The target is thiamin pyrophosphokinase 1 from Schistosoma, an enzyme that converts thiamin into the cofactor thiamin pyrophosphate. The site offers exposed β-strand edges and a patch of hydrophobic side chains, bordered by helices and loops that carry polar and charged groups.

Target sequence: MSGGRFDHEMGLIKTLYETKKLTNIPLLLVSECSVTFLLDEGEHTIRASTGYEAQHVGLIPVGQPCQVTTTGLQWNLDNGTLSFDDIVSTSNRLLDEIVYIKCNRPLLFTMEYKNDMIN

Starting minibinder, 78 residues: QQEIVWLPVFKIARARRKYIRRLRKAKSHKEKEKALKKFLKDVQKVVNDHERKHGPVQIFILYVDPNPNRKVKYFTAQ

Folding the sequences together gives this model.
Amino acid sequence: MSGGRFDHEMGLIKTLYETKKLTNIPLLLVSECSVTFLLDEGEHTIRASTGYEAQHVGLIPVGQPCQVTTTGLQWNLDNGTLSFDDIVSTSNRLLDEIVYIKCNRPLLFTMEYKNDMIN
Amino acid sequence: QQEIVWLPVFKIARARRKYIRRLRKAKSHKEKEKALKKFLKDVQKVVNDHERKHGPVQIFILYVDPNPNRKVKYFTAQ
Repeated sequence: MSGGRFDHEMGLIKTLYETKKLTNIPLLLVSECSVTFLLDEGEHTIRASTGYEAQHVGLIPVGQPCQVTTTGLQWNLDNGTLSFDDIVSTSNRLLDEIVYIKCNRPLLFTMEYKNDMIN
Repeated sequence: QQEIVWLPVFKIARARRKYIRRLRKAKSHKEKEKALKKFLKDVQKVVNDHERKHGPVQIFILYVDPNPNRKVKYFTAQ
């Protein structure tokens, strides 16, 4: 594994936030085993029904605390507060094919997908 | 309310698997660069096909660069 790429990945996270300010076109950050997307304030429905989704998902409130409501995950929130200096949702899992997320501020969403190169 | 369509991610993951396989089989730097060029072309096709059916999307992709003197880079498809 190559080292030193964490700072590059953080730079790409910054780019997600900056791009959101410039355009309404969705931006997906795709790595070998995961996809990352910045959810705008509002309600979102995510279809996790392609058969290639792995289990783990993360909800990460970069910058400011977020009020979050979810369904379809193993650990859901009901107008709960996520805050980077307190509680983030980094070991959550897909439970249903349809995931609902409502957030009052932009929220970083990441999801693993199946990578069968090793097997 | 906005619906997120994940189909481009799966297709890109398949293209990445093919790229890595081609890198492992390549016998020269020229073959490795050809594999990279093919991968980036495949990614652009996925984005273009998605745009025709679902609207525009931008994709940042981290990939392994076959030139050891270059930093690992990302590709933007739109």

The binder's first strand pairs with the target around Glu43 and Thr45, and its second strand runs along target residues Pro26 to Val30. Its first helix lies across the target's Val35, Tyr52, Met111 and Tyr113. All structures and binding effects here, however plausible, are computed rather than measured.

## Trial 1: Ile4Leu

In the binder's first strand, Ile4 rests on the target's Phe37 and pairs through its backbone with Thr45. Ile4Leu is predicted to be neutral, so the starting design remains the running best. Leucine keeps no consistent target contact, which suggests that little depends on this side chain's packing.

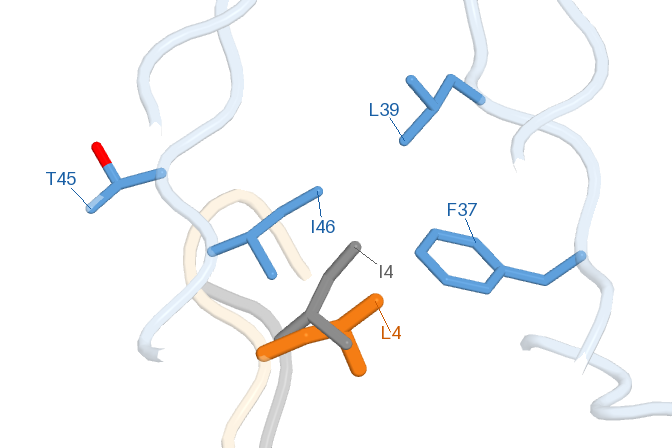
Ile4Leu, with the old side chain in gray, the new one in orange, and target residues Phe37, Leu39, Thr45 and Ile46 in blue. Only one of the repeated predictions is pictured each time, with dashes for its possible hydrogen bonds; the text follows the consensus of the predictions, so the two can differ.

## Trial 2: Leu62Lys

Leu62, in the second strand, lies against the target's Glu9 and Leu12 while its backbone hydrogen-bonds to Val30. With Leu62Lys the modelled interface improves, and this variant becomes the running best. Lysine keeps the backbone pairing and forms a salt bridge with Glu9. A positive charge probably suits this acidic neighbor better than a hydrocarbon does, although contacts also shift elsewhere.

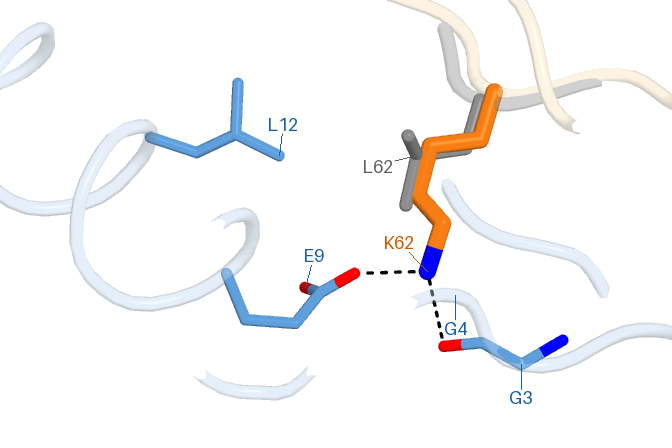
Leu62Lys beside target residues Gly3, Gly4, Glu9 and Leu12.

## Trial 3: Ile4Tyr

Ile4Tyr puts an aromatic ring where isoleucine meets the target's Phe37. The variant ranks about level with the running best and is set aside. Like leucine, tyrosine finds no lasting contact, so a nearby phenylalanine does not guarantee ring stacking.

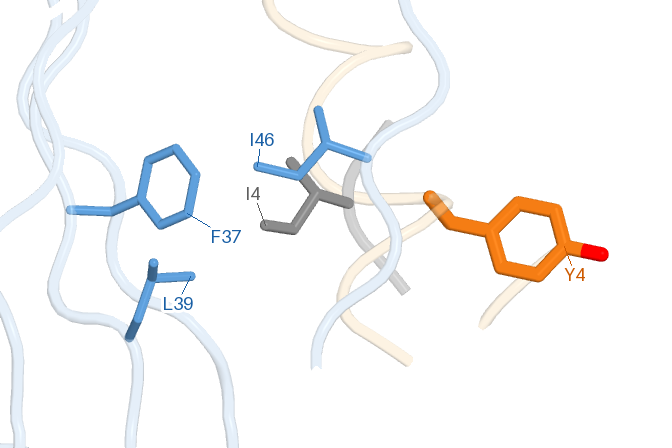
Ile4Tyr with target residues Phe37, Leu39 and Ile46.

## Trial 4: Phe10Tyr

Phe10Tyr adds a hydroxyl to a ring in the first helix that leans on the target's Tyr52. The modelled interface is essentially unchanged in quality, and phenylalanine stays. Tyrosine keeps that contact and also reaches the target's Thr50, apparently to little advantage.

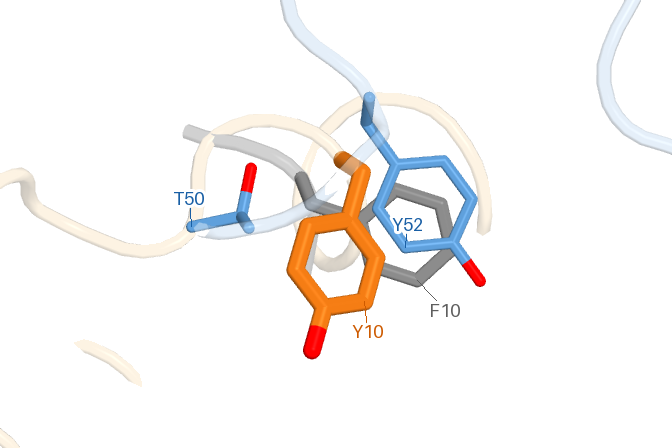
Phe10Tyr with target residues Thr50 and Tyr52.

## Trial 5: Ile61Trp

Ile61, in the second strand, only grazes the target's Val30. Ile61Trp underperforms in silico and is dropped. The complex cannot be modelled reliably, so no contacts explain the result. One possibility is that the bulky indole does not fit beside the paired strands.

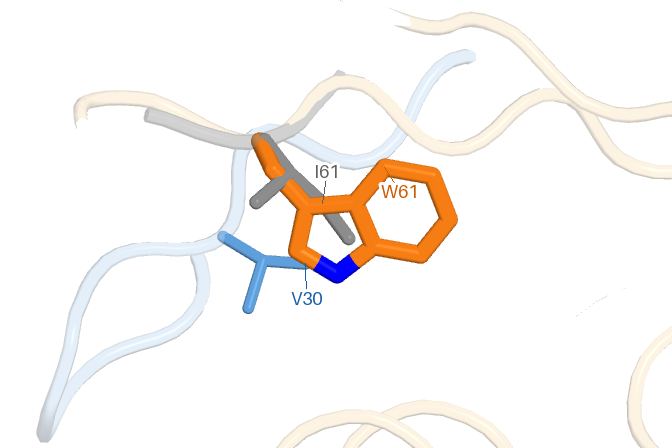
Ile61Trp near target residue Val30.

## Trial 6: Arg17Asn

Arg17Asn shortens and neutralizes a side chain in the first helix that brushes the target's Asp116 and Asn119. The substitution is predicted to be neutral and is not kept. Asparagine hydrogen-bonds to the target's Asn115 and touches Met117, seemingly an even exchange of peripheral contacts.

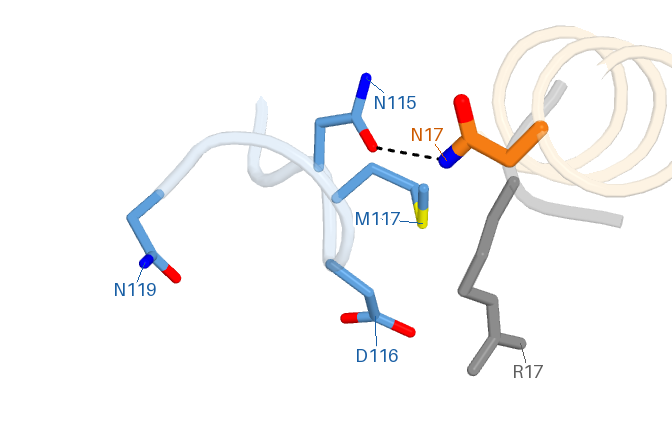
Arg17Asn with target residues Asn115, Asp116, Met117 and Asn119.

## Trial 7: Arg21Lys

Farther along that helix, Arg21 has no persistent contact with the target. Arg21Lys ranks about the same, leaving the running best in place. Lysine preserves the charge and likewise stays clear of the target, which fits the lack of effect.

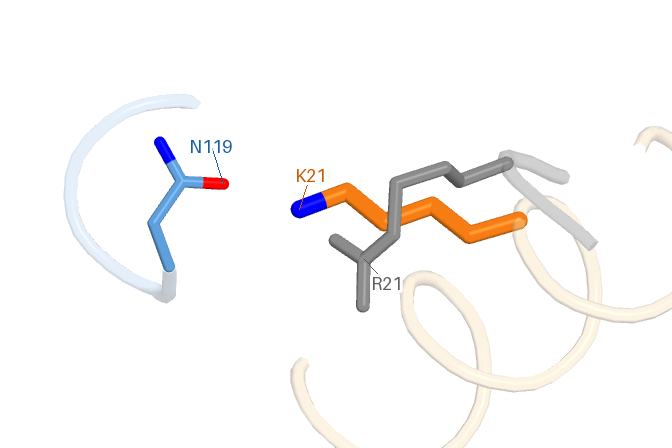
Arg21Lys with target residue Asn119.

## Trial 8: Pro68Gly

Pro68 sits in the binder's third strand, out of contact with the target. Pro68Gly ranks far better and is carried forward. Glycine makes no steady contact either. Elsewhere, binder Gln58 gains a hydrogen bond to the backbone of target Ile25, and binder Phe60 trades the target's Leu12 for Thr15 and Leu27.

These shifts do not clearly explain so large a gain. Proline restricts backbone geometry and lacks an amide hydrogen, so replacing it may let the binder's sheet settle more favorably.

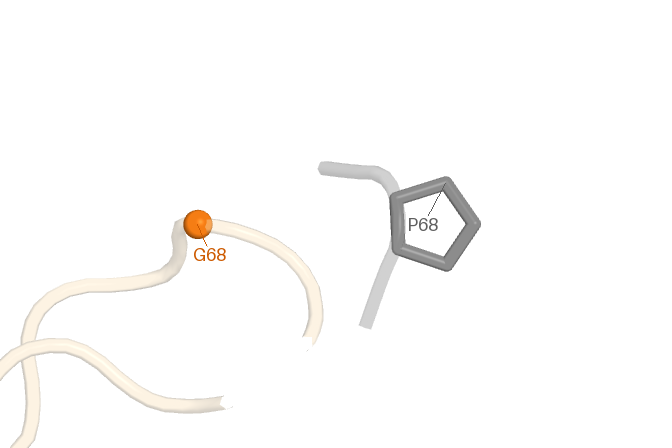
Pro68Gly, with the old binder laid onto the new pose and no target residue near enough to draw.

## Trial 9: Glu3Tyr + Arg16Asn

Glu3, in the first strand, forms a salt bridge with the target's Arg47, while Arg16, in the first helix, lies against the target's Glu32. With Glu3Tyr + Arg16Asn the modelled interface deteriorates, and both are discarded. Tyr3 holds no stable contact, Asn16 scarcely reaches Glu32, and binder Arg70 leaves target Gly3. Lost charge complementarity is a likely cause, but neither substitution can be blamed alone.

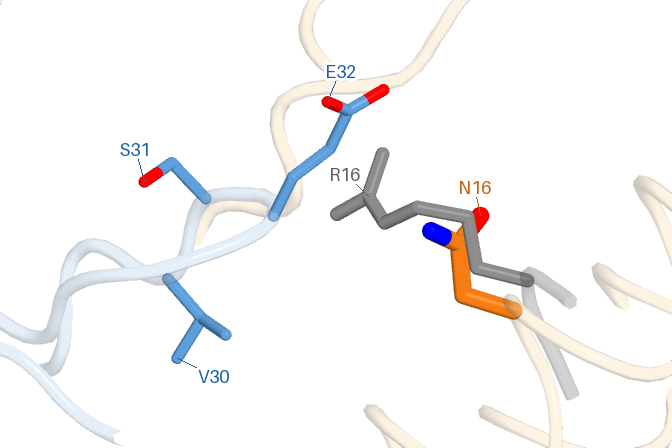
Arg16Asn with target residues Val30, Ser31 and Glu32.

## Trial 10: Trp6Phe

Trp6, early in the first helix, nestles among the target's Ile46, Arg47, Ala48 and Met111. Trp6Phe performs about equally in silico, so tryptophan is retained. The smaller ring contacts the target's Val35, Phe37, Ile46, Phe109 and Met111, suggesting that this hydrophobic patch does not require an indole.

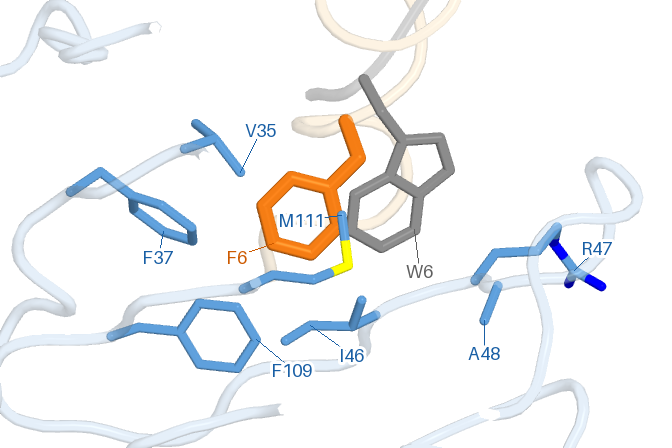
Trp6Phe among target residues including Val35, Phe37, Ile46, Phe109 and Met111.

## Trial 11: Pro56Ile + Ile59Phe

The binder's loop residue Pro56 touches target Ile25, and Ile59 in the second strand covers target Leu28 and Val30. Pro56Ile + Ile59Phe is predicted to be neutral and is not adopted. Ile56 still meets Ile25, Phe59 keeps only Leu28, and binder Val57 loses its contact with Leu28. The added bulk appears to bring no extra packing.

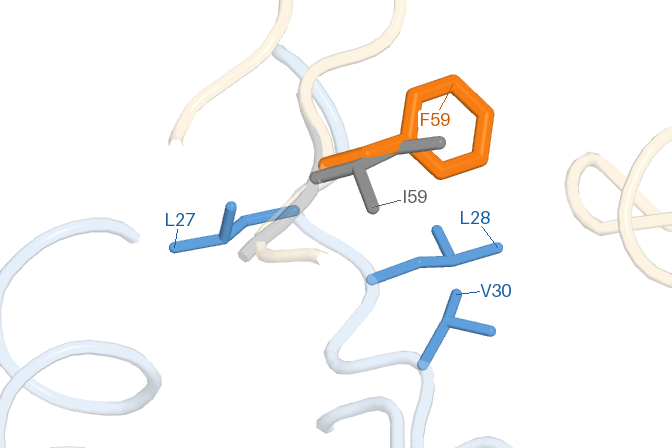
Ile59Phe with target residues Leu27, Leu28 and Val30.

## Trial 12: Phe60Leu + Val64Arg

Both positions lie in the second strand, where Phe60 presses against the target's Thr15, Leu27 and Leu29, and Val64 just reaches its Glu32. Phe60Leu + Val64Arg outperforms the running best in silico and replaces it.

Leu60 gives up Thr15 but retains both leucine contacts and the backbone pairing with target Leu28 and Val30. Arg64 has no regular partner, while binder Arg70 moves from target Gly3 to Arg5, close to a like charge. These contacts offer no clear explanation, and the credit belongs to the pair.

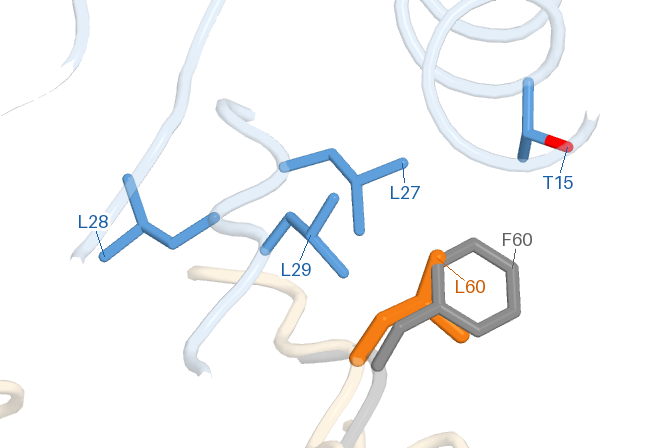
Phe60Leu with target residues Thr15, Leu27, Leu28 and Leu29.

## Trial 13: Arg17Ile + Arg24Phe

Arg17Ile + Arg24Phe makes two positions in the first helix hydrophobic. Beforehand, Arg17 touches the target's Asp116, and Arg24 is outside the interface. The ranking hardly moves, and both arginines stay. Ile17 meets the target's Ile118 while Phe24 finds no partner, so extra hydrophobicity seems to offer little at this edge.

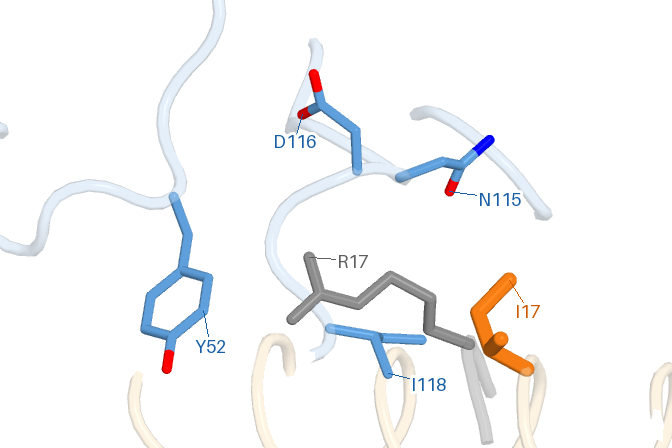
Arg17Ile with target residues Tyr52, Asn115, Asp116 and Ile118.

## Trial 14: Val9Ile

Val9, in the first helix, fits against the target's Val30, Val35 and Tyr113. With Val9Ile the modelled interface neither improves nor deteriorates appreciably, and valine is kept. Isoleucine holds Val35 and Tyr113 but loses Val30, so its extra carbon appears merely tolerated.

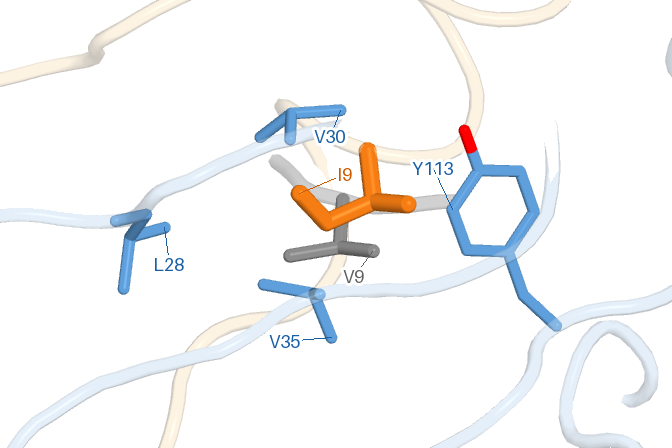
Val9Ile with target residues Leu28, Val30, Val35 and Tyr113.

## Trial 15: Trp6Leu

In the running best, Trp6 contacts the target's Val35, Phe37, Ile46, Arg47, Phe109 and Met111, and hydrogen-bonds to the Arg47 backbone. Trp6Leu is predicted to be beneficial and is carried forward.

Leucine sits against target Phe37, Ile46, Arg47, Ala48 and Met111, and the backbones of binder Leu6 and Ile4 now both pair with Arg47. Binder Phe10 also shifts, from target Thr50 and Glu53 to Ser49. Since phenylalanine gives no gain in an earlier background, a compact aliphatic side chain may allow closer backbone pairing than either ring does.

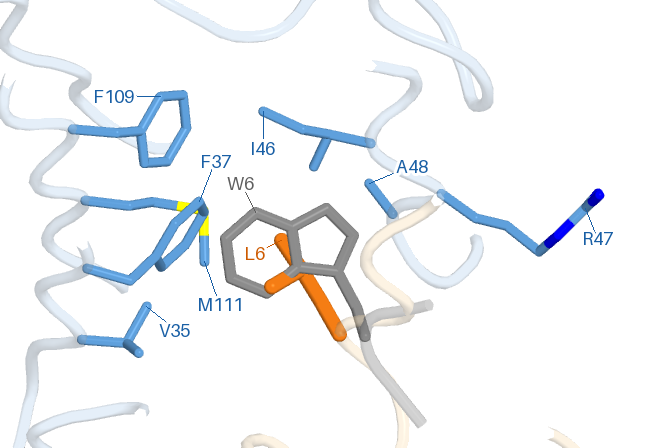
Trp6Leu among target residues including Phe37, Ile46, Arg47, Ala48 and Met111.

## Trial 16: Gln2Asp

Gln2, in the first strand, pairs with the target's Glu43 and Thr45 and hydrogen-bonds to the backbone of its Asn24. Gln2Asp ranks about the same and is not retained. Aspartate preserves the strand pairing and exchanges Asn24 for a hydrogen bond and packing with target His44, probably a balanced trade.

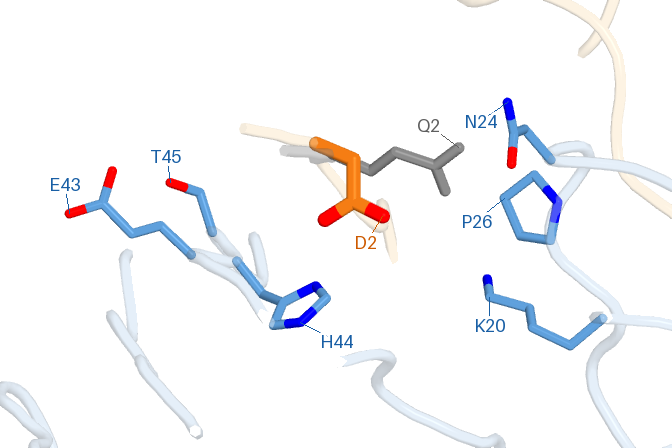
Gln2Asp with target residues including Asn24, Glu43, His44 and Thr45.

## The overall best and what the target favors

The overall best is the design from trial 15, carrying Trp6Leu + Phe60Leu + Leu62Lys + Val64Arg + Pro68Gly. It ranks far better than the starting design, and its interface is predicted with confidence.

Final sequence: QQEIVLLPVFKIARARRKYIRRLRKAKSHKEKEKALKKFLKDVQKVVNDHERKHGPVQILIKYRDPNGNRKVKYFTAQ

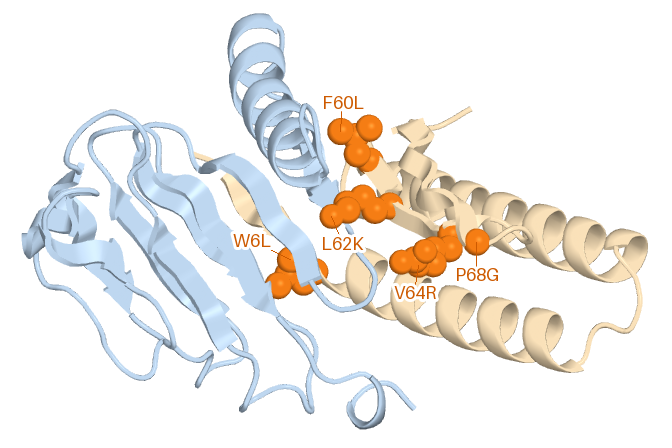
The final complex, with the target in pale blue, the binder in pale orange, and side chains that differ from the start as orange spheres.

The predictions favor a binder that pairs with both strand edges. Binder residues 2, 4 and 6 bond to the target backbone along Glu43, Thr45 and Arg47, while residues 58, 60 and 62 follow Pro26, Leu28 and Val30. Moderately sized hydrophobic side chains support this pairing: leucine at 6, valine or isoleucine at 9, and leucine at 60, the last tested only alongside Arg64. Either phenylalanine or tyrosine serves at 10, against the target's Tyr52.

Around this core, the models favor complementary charge, most clearly lysine at 62 facing target Glu9. Binder Glu3 and Arg16, opposite target Arg47 and Glu32, are best kept, although they are tested only together. Away from the interface, glycine is strongly preferred to proline at 68.

The substitutions tried at binder positions 2, 4, 17, 21 and 24 make little predicted difference. What the predictions discourage is tryptophan at 61, proline at 68, and removing the charges at 3 and 16 together.